Client: The target is the bacterial ECF RNA polymerase sigma factor SigD.

Target sequence: MKDRDEEWRGLMRAGLAGDEAAYRQLLSALAPFLRQIARSGLARAGRPVAEAEDIVQEVLIAIHLKRASWLTTEPFVPWVRAILRHKLIDALRRRGATGSVDIDDLAEVIAAPDGAPEIATRDVVKLAETLPAGQKAVIRAMFVDGHDTAETARALNMSPGAVRVQLHRALGALAGMLRGTI

Starting minibinder: MSKEDFLSILQKNFDDAIPNVKEAFDELIEEAEERGDKEAVKRLKKEQKEAVKKLKERHEERWGEVLNS

Co-folded model of the target and the binder:
């Protein structure tokens, strides 16, 4: 069990008991964690990763409003990830992106902790230079040019399905590189 | 926790989100400039302004939602 979950559970318990400094510390630590997961999920859904900032704000509000429903004996990080997953899915459905993408399949990918990269945009661009050509092209189109999946497919003369496969491989490789450099 | 205390936390995270969005787009713009893609530079600068505008608008909406909750 990671020290992060135990640390954040302690902060949340203290916050629920009235320690506002602990609660503030917790929410401040959650923001970058949520951002990385949201960026990965947006990319997999073919959406611009800059949209993650809006989703982070939405999730922080949801955590605050639902805080009394968290049982202090349950793992905290999985509870937070479930809220993020629901807010991300709702955002994707509201934007009309659901027609060509199976949001339920994306929800399962987003919930899978080991495959989700925690990546800043700057790190993604720099590390992508070492990727195989197909993976690099997809990463550049989506993270540098800001293209969605359909635009990337047209720009690279690929099917949208092929774009998703290359993106999946690229994000997995980048996540592996980030773990190795840390 | 009072609404005022939570709104203060939300405001701090919003204040941090603005430069994060701008920096992300600045990195993308810089990369496009290095490869000479003038159309991407123009598009990315426009998208940066729109992303910041939308984030501010949604923050105001969310501020109201928390106040009325």

Consultant: All the structures and binding changes here are computed predictions, unconfirmed by measurement.

Client: Assuming the F14W variant were built, would it beat the starting design at binding the target?

Consultant: Probably not; it is predicted to fall short. The binder's Phe14, in its first helix, only grazes the target's Gln57. Tryptophan brings a larger ring, and the variant has no reliable bound model. So faint an original contact does not explain the loss.

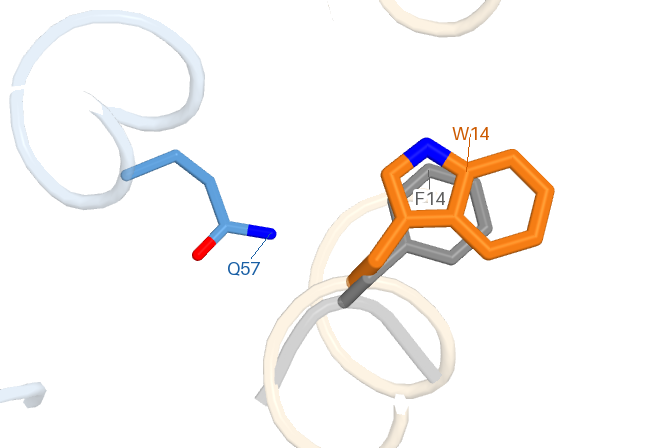
F14W beside the target's Gln57, with the old side chain in gray, the new one in orange and the target in blue. Here and below, any dashes link polar atoms that lie close in one sampled model; the discussion ignores those that don't recur across predictions.

Client: Rate M1H with R58Y as a modification to binding.

Consultant: Harmful, the predictions say. The binder's N-terminal Met1 rests against the target's Glu20 and Tyr23, while Arg58, in the binder's second helix, forms a salt bridge with the target's Asp54. Histidine is more polar than methionine, and tyrosine cannot keep the bridge. Either could matter, but the new contacts are uncertain.

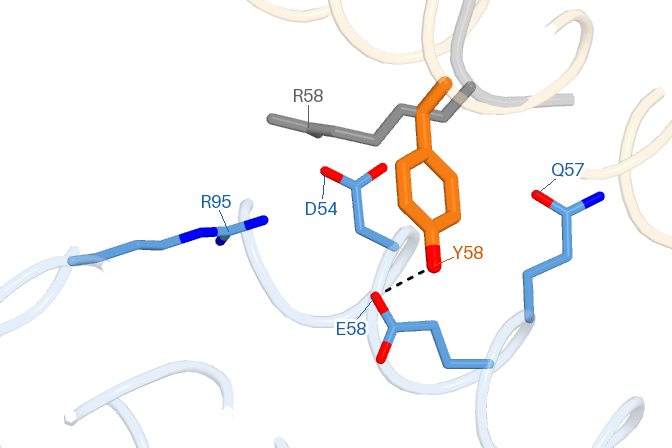
R58Y with the target's Asp54, Gln57, Glu58 and Arg95.

Client: What's the binding verdict on F6W with R58K?

Consultant: Unfavorable: weaker predicted binding. Phe6, in the binder's first helix, nestles against the target's Leu27, Ile61 and His64. Tryptophan may be too bulky there, and lysine, though still positive, may pair less well with the target's Asp54. The variant cannot be placed with confidence, and neither substitution can be singled out.

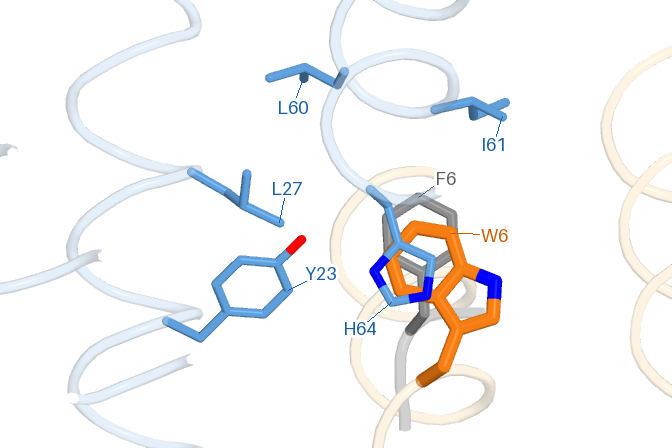
F6W among the target's Tyr23, Leu27, Leu60, Ile61 and His64.

Client: For binding, is V21P with L55Y an upgrade or a downgrade?

Consultant: A predicted downgrade. The binder's Val21 and Leu55, one from each helix, both lie against the target's Glu53, and Leu55 also meets the target's Asp54. No dependable arrangement emerges for the variant. Proline lacks the backbone hydrogen that a helix needs, which makes it a plausible culprit, though the tyrosine may contribute.

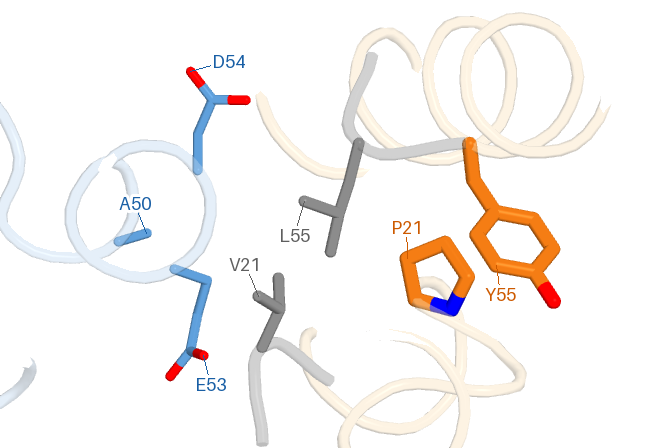
V21P and L55Y overlaid on the earlier design's pose, near the target's Ala50, Glu53 and Asp54.

Client: If a variant with D5E and S69A were built, would it beat the starting design?

Consultant: Most likely, yes; it is predicted to bind better. In the binder's first helix, Asp5 sits against the target's Glu20, a like charge. Glu5 keeps that neighbor but, being a carbon longer, also makes a salt bridge with the target's Arg24. At the binder's tail, Ala69 just brushes the target's Leu65, as serine does.

Elsewhere, the binder's Ser2 and Asn20 gain hydrogen bonds to the target's Glu20 and Glu53, while contacts with the target's Arg122, Val144 and Asp145 are lost. The new bridge is a plausible source of the gain, though it is not isolated. Both substitutions go forward into the working design.

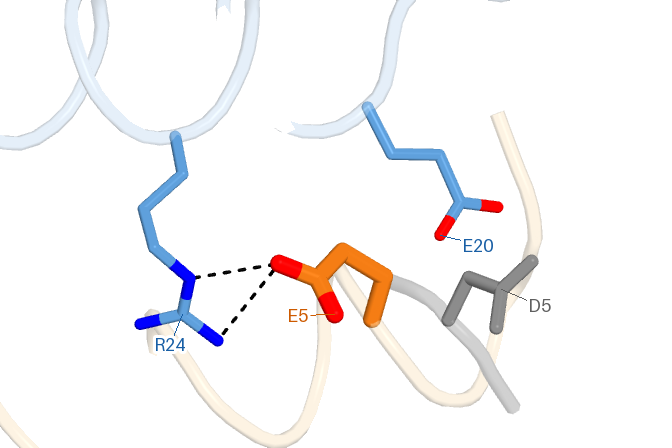
D5E with the target's Glu20 and Arg24.

Client: How would you rate S8P with F14T?

Consultant: Most likely harmful to binding, as modelled. In the working design, Ser8 hydrogen-bonds to the target's Arg24, and the binder's Phe14 has only a glancing contact with the target's Gln57. Proline removes the bonding hydroxyl and may distort the first helix, and threonine is also a poor helix former. That is inference, since the variant's placement is unresolved.

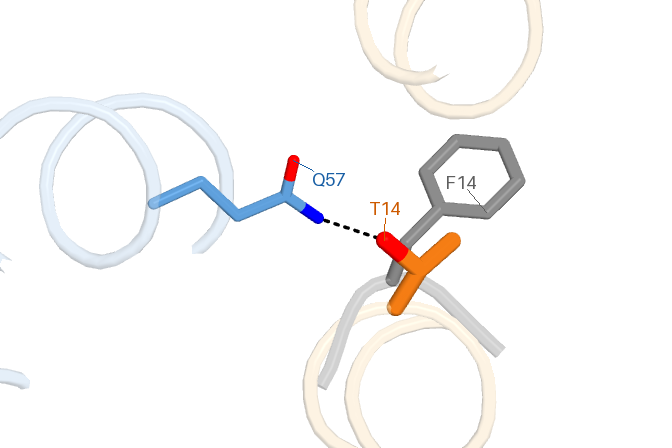
F14T beside the target's Gln57.

Client: What's the verdict on F6Y?

Consultant: Strongly unfavorable: much weaker predicted binding. The binder's Phe6 sits in a largely nonpolar patch formed by the target's Leu27, Leu60, Ile61 and His64. Tyrosine adds only a hydroxyl, yet no convincing complex results. The patch probably lacks either the room or a hydrogen-bonding partner for that group.

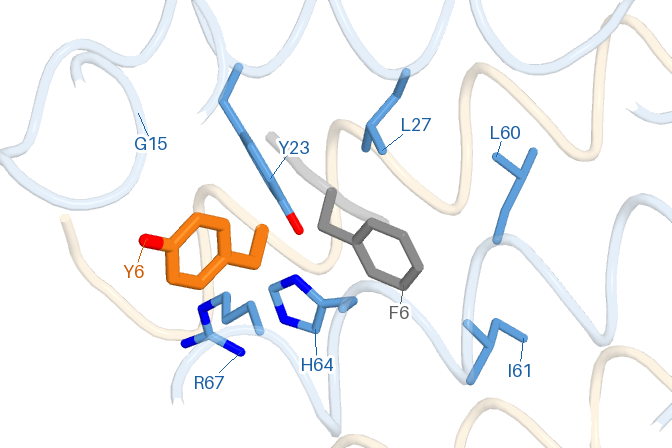
F6Y amid target residues including Leu27, Leu60, Ile61 and His64.

Client: Is the L55F variant an upgrade or a downgrade?

Consultant: A large upgrade in predicted binding. In the working design's second helix, Leu55 leans on the target's Asp54, whereas Phe55 spreads across the target's Glu53, Asp54 and Gln57. Polar side chains have carbon stems, and a flat ring seems to cover these well. The binder's Ser2 loses its hydrogen bond to the target's Glu20, and the binder's Leu28 parts from the target's His147.

The earlier tyrosine here offers a ring too, so its hydroxyl or the accompanying proline may account for that result. L55F joins the working design.

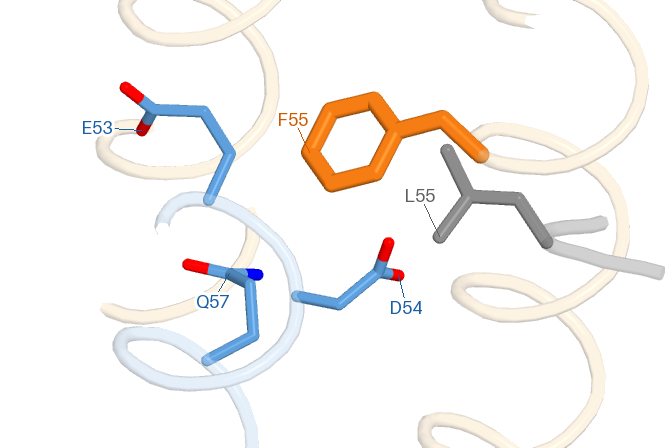
L55F with the target's Glu53, Asp54 and Gln57.

Client: Assuming M1L and A17H were built together, would that variant beat the working design?

Consultant: Probably not; it is expected to fall far short. The binder's Met1 touches the target's Glu20, Tyr23 and His64, and Ala17, midway along the binder's first helix, lies against the target's Glu53. Branched leucine may fit less well than flexible methionine, or histidine may crowd the space alanine occupies. Without a trustworthy bound structure, the cause stays open.

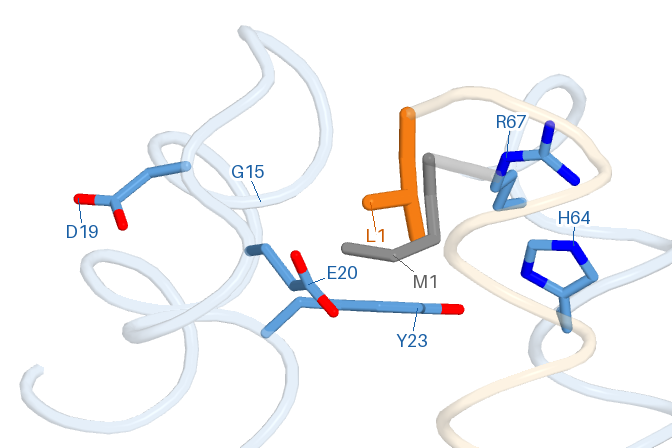
M1L near target residues including Glu20, Tyr23 and His64.

Client: Rate N13D with A17G as a change to binding.

Consultant: Beneficial, according to the predictions. Asn13, in the binder's first helix, hydrogen-bonds to the target's Gln57 and rests against both it and the target's Leu60. The similarly shaped Asp13 keeps the hydrogen bond and the leucine contact, and its charge adds a salt bridge to the target's Arg35. The binder's Gly17 hardly reaches the target's Glu53.

Meanwhile, the binder's Ser2 and His59 gain hydrogen bonds to the target's Glu20 and Gln57, and the binder's Ala24 meets the target's Ala50. The charge pair is an appealing explanation, but glycine may also let the helix settle differently. Both enter the working design.

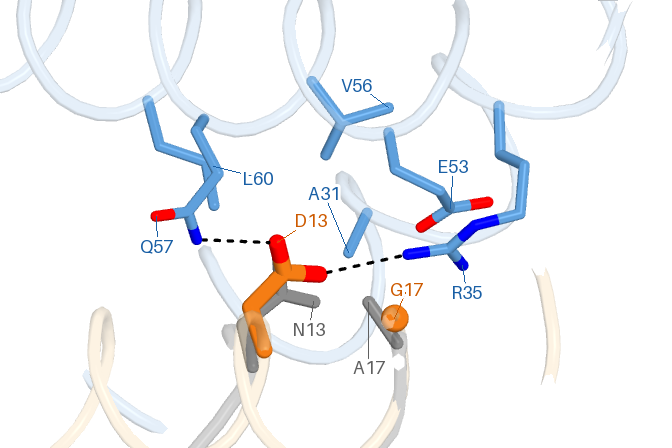
N13D and A17G with target residues including Arg35, Glu53, Gln57 and Leu60.

Client: What's the binding verdict on L10A with R62Y?

Consultant: Very unfavorable: far weaker computed binding. From separate helices, the binder's Leu10 and Arg62 converge on the target's Gln57 and Ile61. Leu10 also makes a backbone hydrogen bond with that glutamine, and Arg62 a salt bridge with the target's Asp54. The new contacts cannot be assigned, but alanine sheds nonpolar surface and tyrosine removes the charge, so both may hurt.

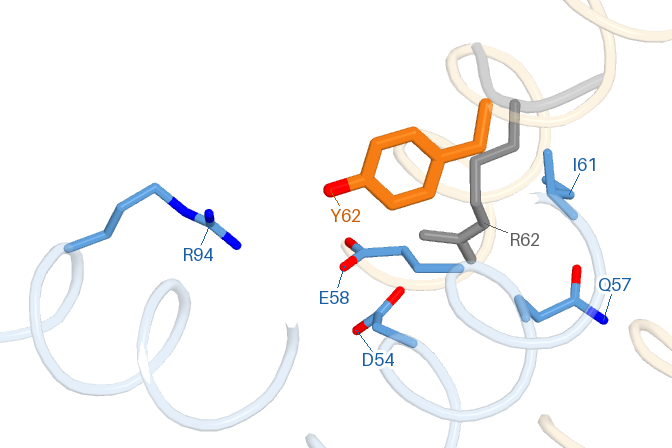
R62Y overlaid on the earlier design's pose, near the target's Asp54, Gln57, Glu58 and Ile61.

Client: Is L10S with F25I an upgrade or a downgrade?

Consultant: A steep predicted downgrade, with no well-defined binding position. Small, polar serine is unlikely to replace the binder's Leu10 against the target's Gln57 and Ile61. Phe25, farther along the binder's first helix, only skims the target's Ala50. That points toward the lost leucine, although isoleucine could disturb the binder's own fold.

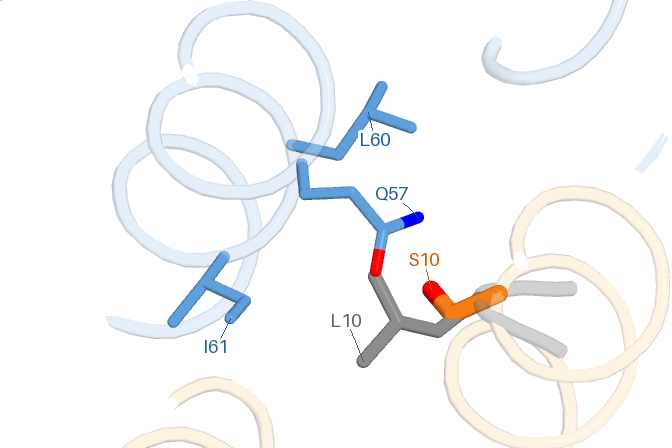
L10S overlaid on the earlier design's pose, with the target's Gln57, Leu60 and Ile61.

Client: Would a variant with R58Y and H59F bind better than the working design?

Consultant: Probably not; it is modelled as weaker. The binder's Arg58 forms a salt bridge with the target's Asp54, and its neighbor His59 hydrogen-bonds to the target's Gln57. Tyr58 and Phe59 lie against those same partners without the polar bonds, and the binder's Phe55 loses touch with that glutamine. Ring contact seems a poor trade here, even though it removes a positive charge near the target's Arg95.

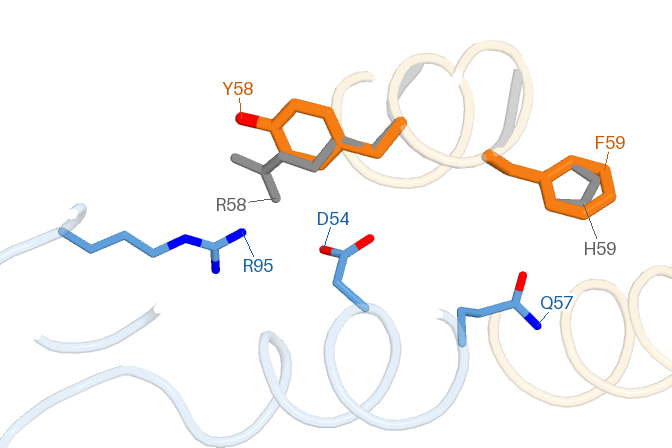
R58Y and H59F with the target's Asp54, Gln57 and Arg95.

Client: How do you rate E65Y?

Consultant: Neutral, most likely, with predicted binding about the same. Glu65, late in the binder's second helix, has no lasting contact with the target, while Tyr65 reaches the target's Ile61 and Leu65. The contacts do not explain why this brings no gain. The working design keeps its glutamate.

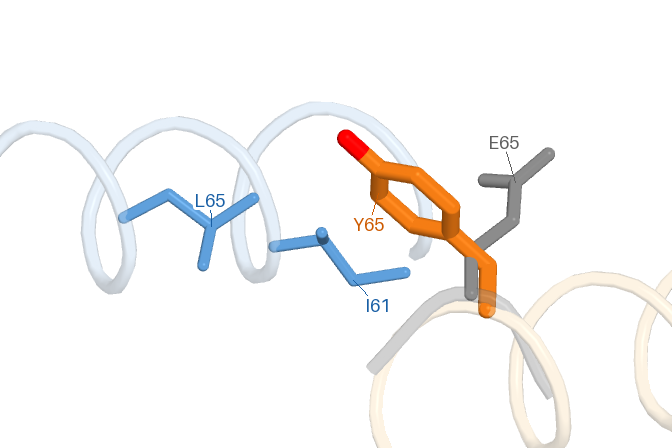
E65Y beside the target's Ile61 and Leu65.

Client: What's the verdict on R62M?

Consultant: Unfavorable: binding is expected to be much weaker. The binder's Arg62 lies along the target's Asp54, Gln57 and Ile61 and pairs its charge with the aspartate. Methionine is long and flexible but neutral, and the variant finds no convincing fit. As this substitution stands alone, it suggests that the position needs arginine's charged, hydrogen-bonding tip.

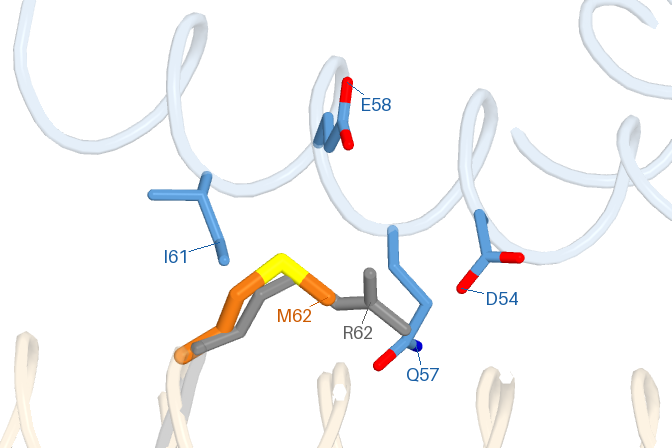
R62M overlaid on the earlier design's pose, with the target's Asp54, Gln57, Glu58 and Ile61.

Client: For binding, is F14L with R62V an upgrade or a downgrade?

Consultant: A large predicted downgrade, and the bound arrangement is uncertain. Valine has neither the reach nor the charge with which the binder's Arg62 engages the target's Asp54, in keeping with the methionine result. The binder's Phe14 scarcely meets the target's Gln57, but its replacement may share the blame.

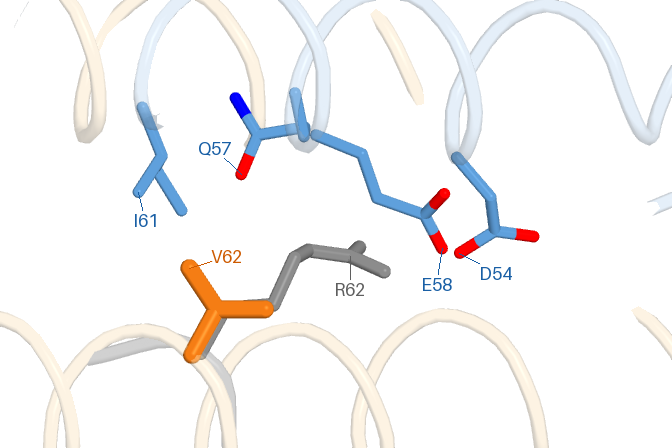
R62V overlaid on the earlier design's pose, with the target's Asp54, Gln57, Glu58 and Ile61.

Client: Which design comes out best overall?

Consultant: The one carrying D5E, N13D, A17G, L55F and S69A. It is predicted to bind far better than the start, and its interface is modelled with confidence.

Its sequence: MSKEEFLSILQKDFDDGIPNVKEAFDELIEEAEERGDKEAVKRLKKEQKEAVKKFKERHEERWGEVLNA

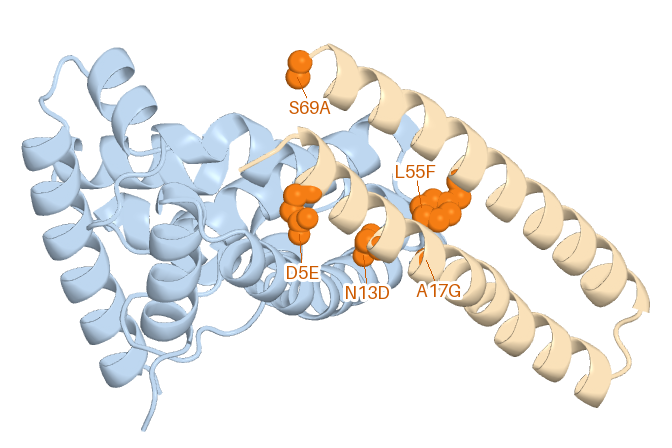
The whole final complex, with the target in pale blue, the binder in pale orange and the side chains that differ from the start as orange spheres.

Client: So what does this target want from a binder?

Consultant: The predictions favor nonpolar side chains, the binder's Phe6, Ile9 and Leu10, over the patch made by the target's Leu27, Leu60 and Ile61. They also favor phenylalanine at binder position 55, the clearest single gain, lying across the target's Glu53, Asp54 and Gln57.

Around these, they favor complementary charges. The binder's Arg62 and Arg58 pair with the target's Asp54, with the firmest evidence for Arg62. The binder's Glu5 and Asp13 pair with the target's Arg24 and Arg35, though each arrives alongside another substitution. The target's Gln57 takes hydrogen bonds from binder positions 10, 13 and 59, and a small residue appears to suit position 17.

They disfavor tyrosine at binder position 6, a neutral residue at 62 and tryptophan at 14. On the weaker evidence of paired substitutions, they also argue against shrinking Leu10, putting proline in the first helix, and trading the polar bonds at 58 and 59 for ring contacts.